# Shaping a minibinder for a Streptomyces TetR family protein

The target is a Streptomyces protein containing a TetR family transcriptional regulator C-terminal domain, and the sequence used may cover only that domain.

Target sequence: MRGCPFLDAAAEYPDPDSAVHSCARDRKLLMLRLVTDLVTELGCREPAALAEQLVTLADGAAARARVLDDPEYGRHARAAAEILLDHARTGTG

The site is mostly helical, mixing nonpolar side chains with acidic and basic ones. The binder has 76 residues in five helices.

Starting binder: DDEEDYLAFFSGDPEAYEKIFRRLARAFRDADSEDEVVRVHDEILSEVGGEDAALSQFVSDLRMWRIIMSIIRRIP

Predicted complex (target, then binder):
Amino acid sequence: MRGCPFLDAAAEYPDPDSAVHSCARDRKLLMLRLVTDLVTELGCREPAALAEQLVTLADGAAARARVLDDPEYGRHARAAAEILLDHARTGTG
Amino acid sequence: DDEEDYLAFFSGDPEAYEKIFRRLARAFRDADSEDEVVRVHDEILSEVGGEDAALSQFVSDLRMWRIIMSIIRRIP
């Protein structure tokens, strides 16, 4: 398998009650929880929202890397993530 | 069939994913150089490589791990 197999699996099995879709959903929720734990250690104001934004960037990078045949597309997601993280550190006064 | 292949691929233990995530996160936090980050990442990928294809895919996704490393570098 190449790209993001969990995104591929959910697209091929769109019924949310199917075993394949459910596994893909559970894996994405696990990753979100783990990223949220790390972001919470930063001490920023809204760690849950930031974590959602970061996983969205990663998933978007995976989709675009596959469609555009550019395995280094993650560089753009990382650049955006750095901006979000720097803003979160300096946001609230 | 495709469903059976996906289910075999996804059958990994969620606790194994959490354990390896935390191991990588700590290793990235402790690393003193980019060379050490690459070495530790490669080492962990080699350990999981042939035993669990889904876990191996999880560890090899550098798009996600580059973002996670950016988070880790900012934790006090």

All structures and binding effects described here are predicted, not measured. Each round makes one mutation in the working design, the best binder so far.

## Leucine in place of Phe21

Phe21, in the binder's second helix, rests against the target's Met31, Leu34 and Leu38. Can leucine do the same job?

Predicted affinity falls sharply, and no reliable bound arrangement emerges. Leucine is also hydrophobic, but probably too small to fill the ring's space.

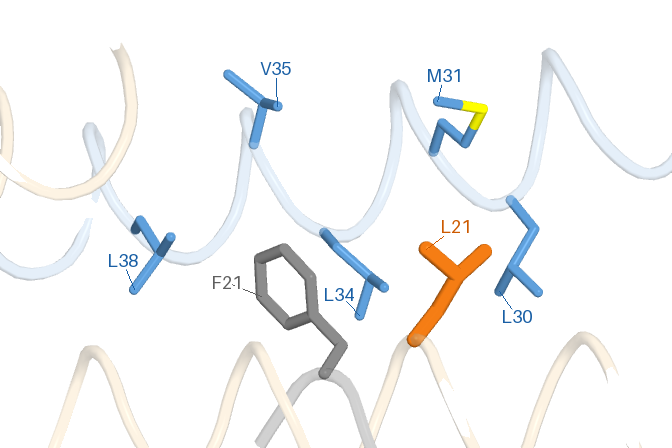
Leucine in place of binder Phe21 near target Met31, Leu34 and Leu38, with the old side chain gray, the new one orange and target residues blue. Only one of the repeated predictions is pictured each time, with dashes for its possible hydrogen bonds; the text counts only contacts that most of the models share.

## Tryptophan in place of Ile71

In the binder's fifth helix, Ile71 nestles among target Leu38, Val39, Leu42, Leu54 and Leu85. What does tryptophan do here?

The mutation is computed to be unfavorable. The binder shifts, and tryptophan lies against target Glu82, Leu85 and Asp86. Its rings apparently do not suit the hollow that holds isoleucine.

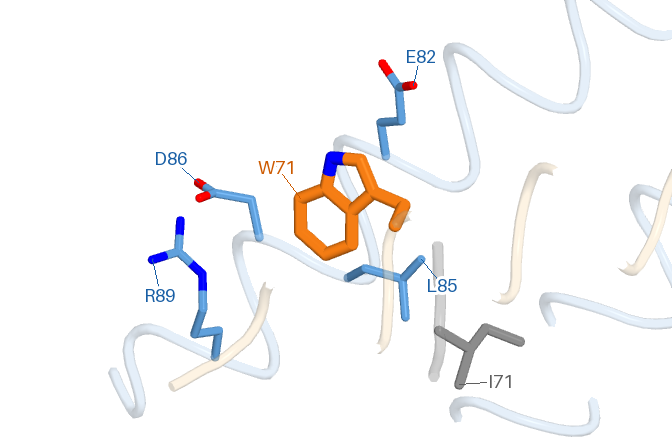
Tryptophan in place of binder Ile71, with target Glu82, Leu85 and Asp86.

## Proline in place of Arg29

Arg29, in the binder's second helix, forms a salt bridge with target Glu41. What follows from putting proline there?

Predicted affinity falls steeply, leaving the binder's placement uncertain. Proline cannot form the bridge and tends to disrupt helices, so either effect could be responsible.

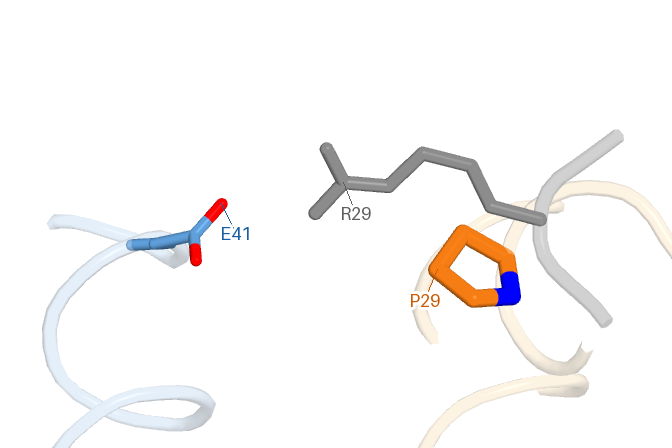
Proline in place of binder Arg29, with target Glu41.

## Tryptophan in place of Met69

The binder's Met69, in helix five, only grazes target Arg78. How does tryptophan compare?

Predicted affinity rises, and Trp69 enters the working design. It too just brushes Arg78. Elsewhere, binder Gln57 trades a hydrogen bond to the target's Gly3 backbone for contact with target Met1. These contacts do not explain the gain.

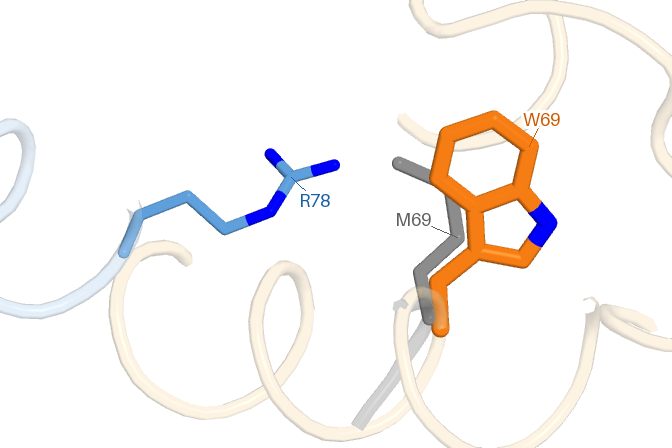
Tryptophan in place of binder Met69, with target Arg78.

## Lysine in place of Ser70

Next along that helix, binder Ser70 hydrogen-bonds to target Arg78 and Glu82. How does lysine fare between these opposite charges?

It is computed to be strongly unfavorable. Lysine finds no lasting partner and the binder moves. A short hydroxyl side chain can both donate and accept hydrogen bonds in close quarters, which likely suits this spot better than a long, positive one.

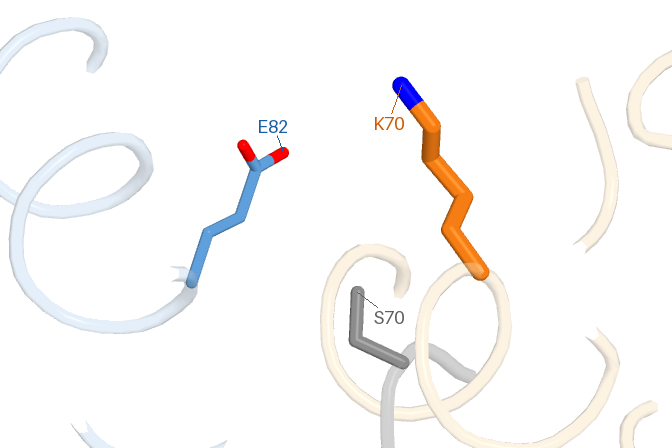
Lysine in place of binder Ser70, with target Glu82.

## Leucine in place of Tyr6

Tyr6, in the binder's first helix, touches target Ala9, Glu12, Tyr13 and Val20, and hydrogen-bonds to Glu12. What happens with leucine?

Predicted affinity holds about steady, and the working design keeps tyrosine. Leucine retains only Tyr13 and Val20, suggesting that the hydrogen bond contributes little.

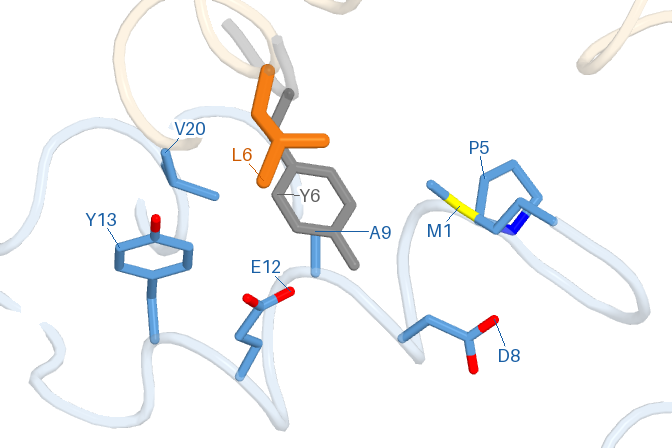
Leucine in place of binder Tyr6, with target Ala9, Glu12, Tyr13 and Val20.

## Lysine in place of Ile67

From helix five, binder Ile67 contacts target Leu54, Ala58, Ala77, Arg78 and Ala81. What is the effect of lysine?

Predicted affinity falls a long way, and no dependable complex is modelled. The likely cost is burying a charge among mostly nonpolar groups, with a positive arginine nearby.

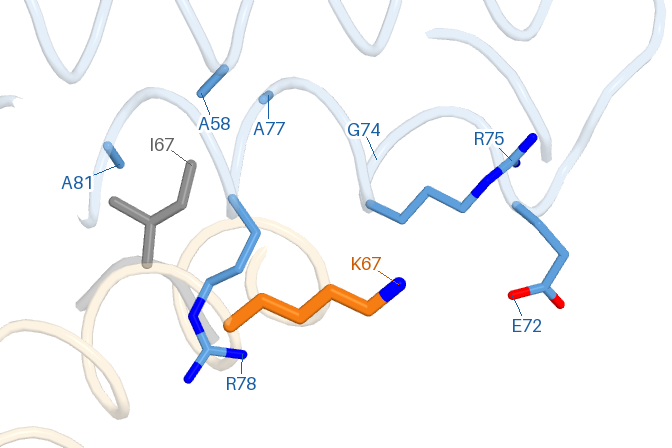
Lysine in place of binder Ile67, with target Ala58, Ala77, Arg78 and Ala81.

## Methionine in place of Ile71

Binder Ile71 still sits among target Leu38, Val39, Leu42, Leu54 and Leu85. How does flexible methionine perform?

This mutation is computed to be highly unfavorable. The binder shifts, leaving methionine against target Glu82 and Leu85, while binder Phe21 loses target Leu38. With tryptophan also displaced, the hollow seems to select for a compact, branched shape as well as hydrophobicity.

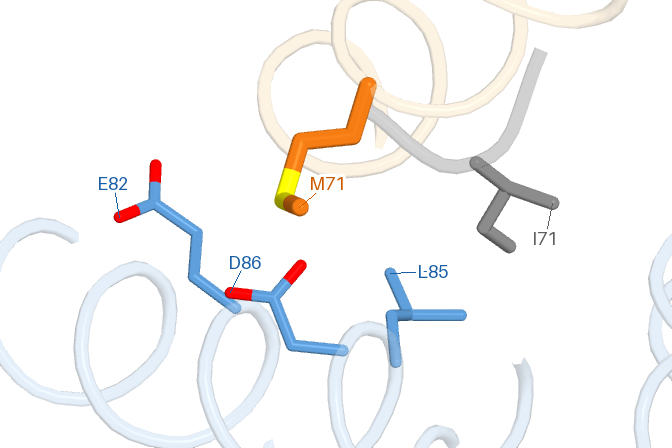
Methionine in place of binder Ile71, with target Glu82, Leu85 and Asp86.

## Asparagine in place of Leu7

Leu7, in the binder's first helix, leans on target Ala19 and Val20. What does polar asparagine change?

Predicted affinity hardly moves, so leucine stays. Asparagine makes no persistent target contact, which implies that this small hydrophobic patch adds little.

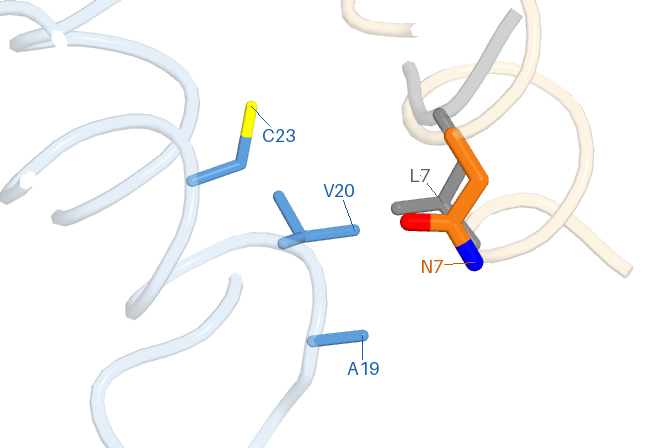
Asparagine in place of binder Leu7, with target Ala19, Val20 and Cys23.

## Leucine in place of Arg74

Binder Arg74, in helix five, forms salt bridges with target Glu82 and Asp86 and lies against Leu85 and the similarly charged Arg89. Is leucine a gain, a loss or neither?

Predicted affinity falls heavily. Leucine keeps the Leu85 and Arg89 contacts but cannot pair with the acids. The salt bridges evidently outweigh any repulsion from Arg89.

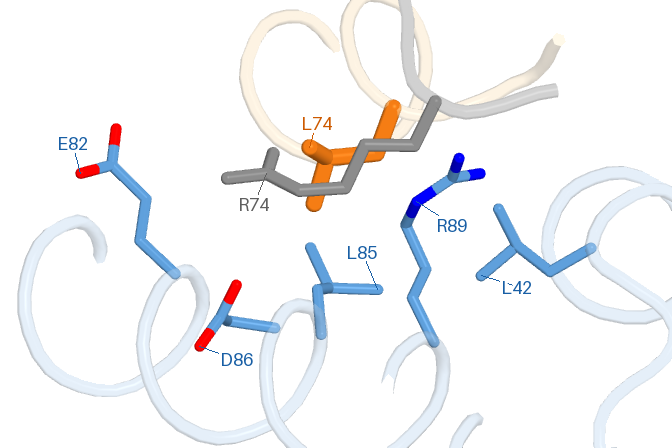
Leucine in place of binder Arg74, with target Glu82, Leu85, Asp86 and Arg89.

## Proline in place of Phe21

The ring of binder Phe21 covers target Met31, Leu34 and Leu38. How does proline behave there?

The change is computed to be very unfavorable. Proline reaches only Leu34, and the binder settles differently. Lost nonpolar bulk is a plausible cause, perhaps compounded by strain in the second helix.

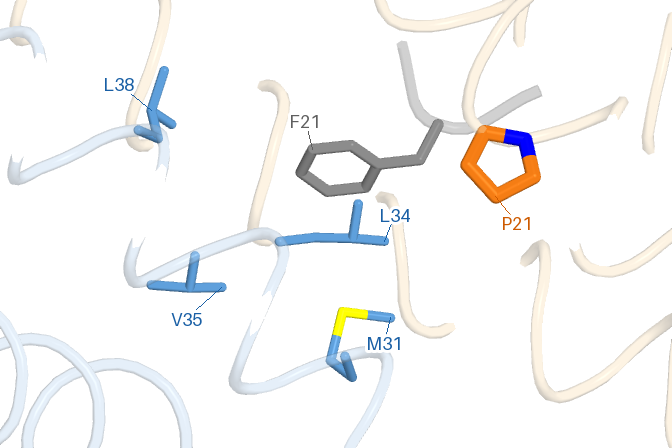
Proline in place of binder Phe21, with target Met31, Leu34 and Leu38.

## Alanine in place of Phe10

Phe10, in the binder's first helix, touches target Pro5, Phe6, Ala9 and Cys23, while its backbone hydrogen-bonds to Arg27. What comes of trimming it to alanine?

The mutation is computed to be roughly neutral and is not kept. Alanine retains just Phe6 and Cys23, so the ring appears to bring little net benefit despite its wider reach.

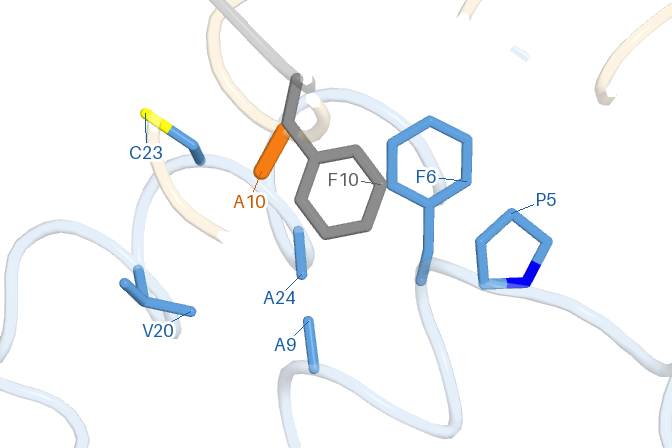
Alanine in place of binder Phe10, with target Pro5, Phe6, Ala9 and Cys23.

## Alanine in place of Glu18

In helix two, binder Glu18 forms a salt bridge with target Arg33 and touches Leu34. Where does alanine leave the design?

Predicted affinity is essentially unchanged, and glutamate remains. Alanine keeps Leu34 and gives up the bridge. Charge pairs exposed to water often contribute little, which may be the case here.

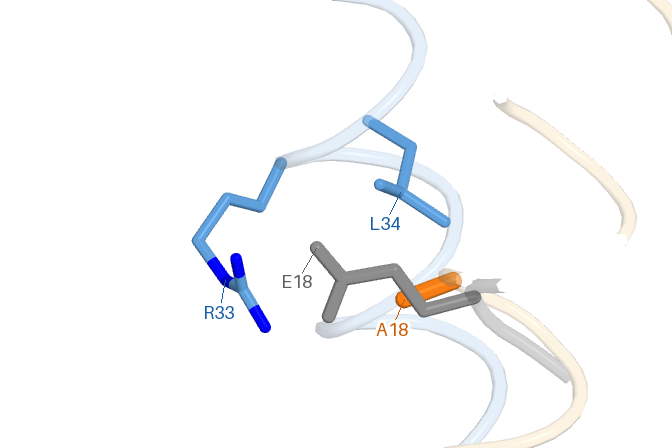
Alanine in place of binder Glu18, with target Arg33 and Leu34.

## Tyrosine in place of Ser70

Binder Ser70 makes its hydrogen bonds to target Arg78 and Glu82. What about tyrosine, which also carries a hydroxyl?

Predicted affinity falls substantially. Tyrosine rests against Arg78 without forming either bond, and binder Ile67 loses target Ala77. Like lysine, it is probably too long for this position.

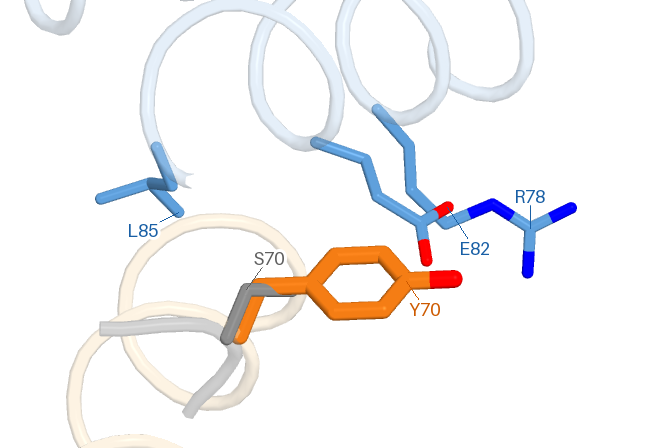
Tyrosine in place of binder Ser70, with target Arg78, Glu82 and Leu85.

## Aspartate in place of Phe21

Binder Phe21 faces target Met31, Leu34 and Leu38. What does aspartate make of these neighbors?

It is computed to be severely unfavorable, with no trustworthy binding arrangement. Aspartate brings a charge to a greasy surface and, like leucine and proline, lacks the large nonpolar face this patch seems to require.

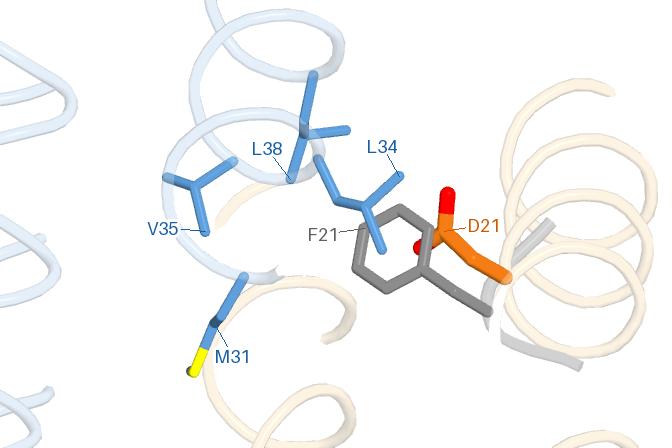
Aspartate in place of binder Phe21, with target Met31, Leu34 and Leu38.

## Leucine in place of Tyr17

Tyr17, in the binder's second helix, lies along target Arg27 and Leu30. How does leucine measure up?

The mutation is computed to be favorable, and Leu17 joins Trp69 in the working design. Leucine keeps both neighbors. Meanwhile, binder Leu7 reaches target Cys23, and binder Phe9 leaves target Pro5 and gains a backbone hydrogen bond to Arg27. The smaller side chain may let the first helix settle more comfortably.

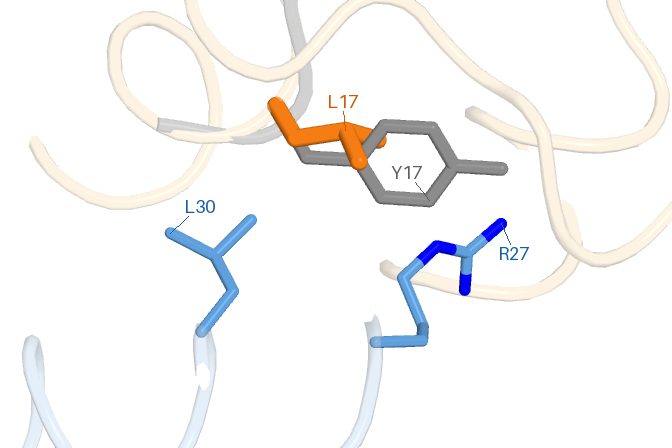
Leucine in place of binder Tyr17, with target Arg27 and Leu30.

## Isoleucine in place of Phe10

Binder Phe10 now touches target Pro5, Phe6, Ala9, Cys23 and Ala24, with its backbone bonded to Arg27. What does isoleucine bring?

Predicted affinity rises, so Ile10 is carried forward. It contacts Phe6, Cys23 and Ala24. The backbones of binder Ser11 and Gly12 now hydrogen-bond to target Arg27, and binder Phe21 gains target Val35. Since alanine was neutral in an earlier working design, a medium-sized side chain may offer a snugger fit than either extreme.

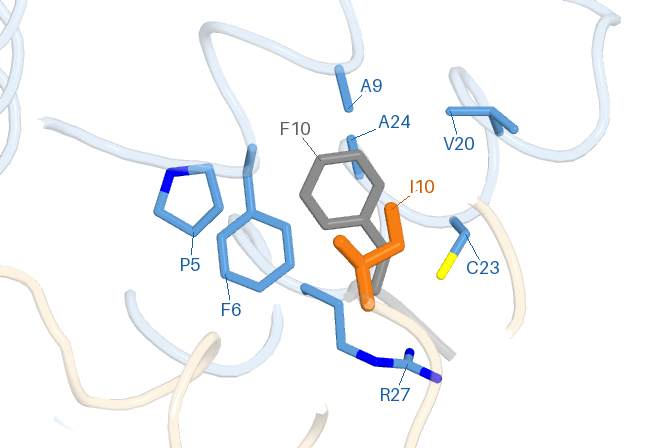
Isoleucine in place of binder Phe10, with target Phe6, Cys23, Ala24 and Arg27.

## Arginine in place of Asp1

Asp1, at the binder's amino terminus, has no stable contact with the target. What does reversing its charge with arginine do?

Predicted affinity stays about level, and aspartate is retained. Arginine also finds no regular partner, presumably because the position lies away from the interface.

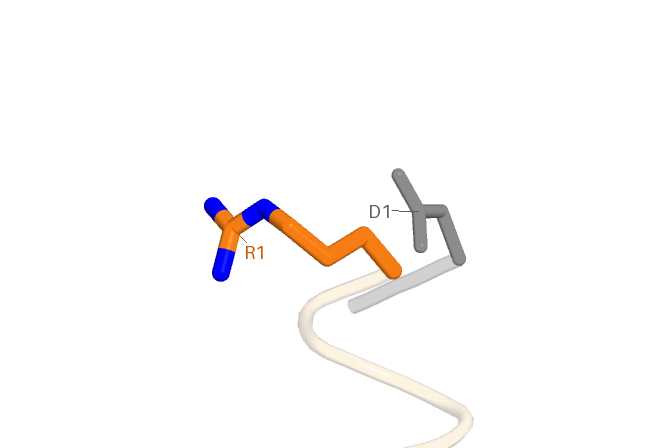
Arginine in place of binder Asp1, with no target residue close enough to draw.

## The resulting design

The best design combines tryptophan in place of Met69, leucine in place of Tyr17 and isoleucine in place of Phe10. Its predicted affinity is far above that of the starting binder, and its interface is modelled with confidence.

Final binder: DDEEDYLAFISGDPEALEKIFRRLARAFRDADSEDEVVRVHDEILSEVGGEDAALSQFVSDLRMWRIIWSIIRRIP

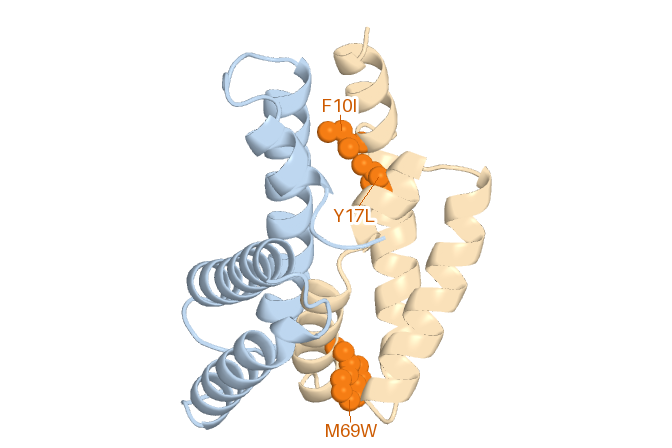
The whole final complex, with the target pale blue, the binder pale orange and the side chains that differ from the start as orange spheres.

## What this target wants from a binder

The predictions favor a closely fitted hydrophobic center supplied by the binder's second and fifth helices. They call for a large aromatic at position 21, over target Met31, Leu34, Val35 and Leu38, and for isoleucine at 67 and 71, on either side of target Leu54. Charges at 21 or 67 are best avoided, and even nonpolar substitutes at 21 and 71 lower predicted affinity.

Beside this center, the models favor a small hydrogen-bonding serine at binder position 70, near target Glu82, and a positive arginine at 74, paired with Glu82 and Asp86. Long side chains at 70 and proline in helix two are disfavored. Binder Arg29 is worth keeping opposite target Glu41, although proline alone cannot reveal the value of that bridge.

Near target Cys23, Arg27 and Leu30, the predictions prefer medium aliphatic side chains to aromatic rings at binder positions 10 and 17. They also favor tryptophan at 69, for reasons that remain unclear. Binder positions 1, 6, 7 and 18 each tolerate the one mutation tried, making them the likeliest places to vary at little cost in predicted affinity.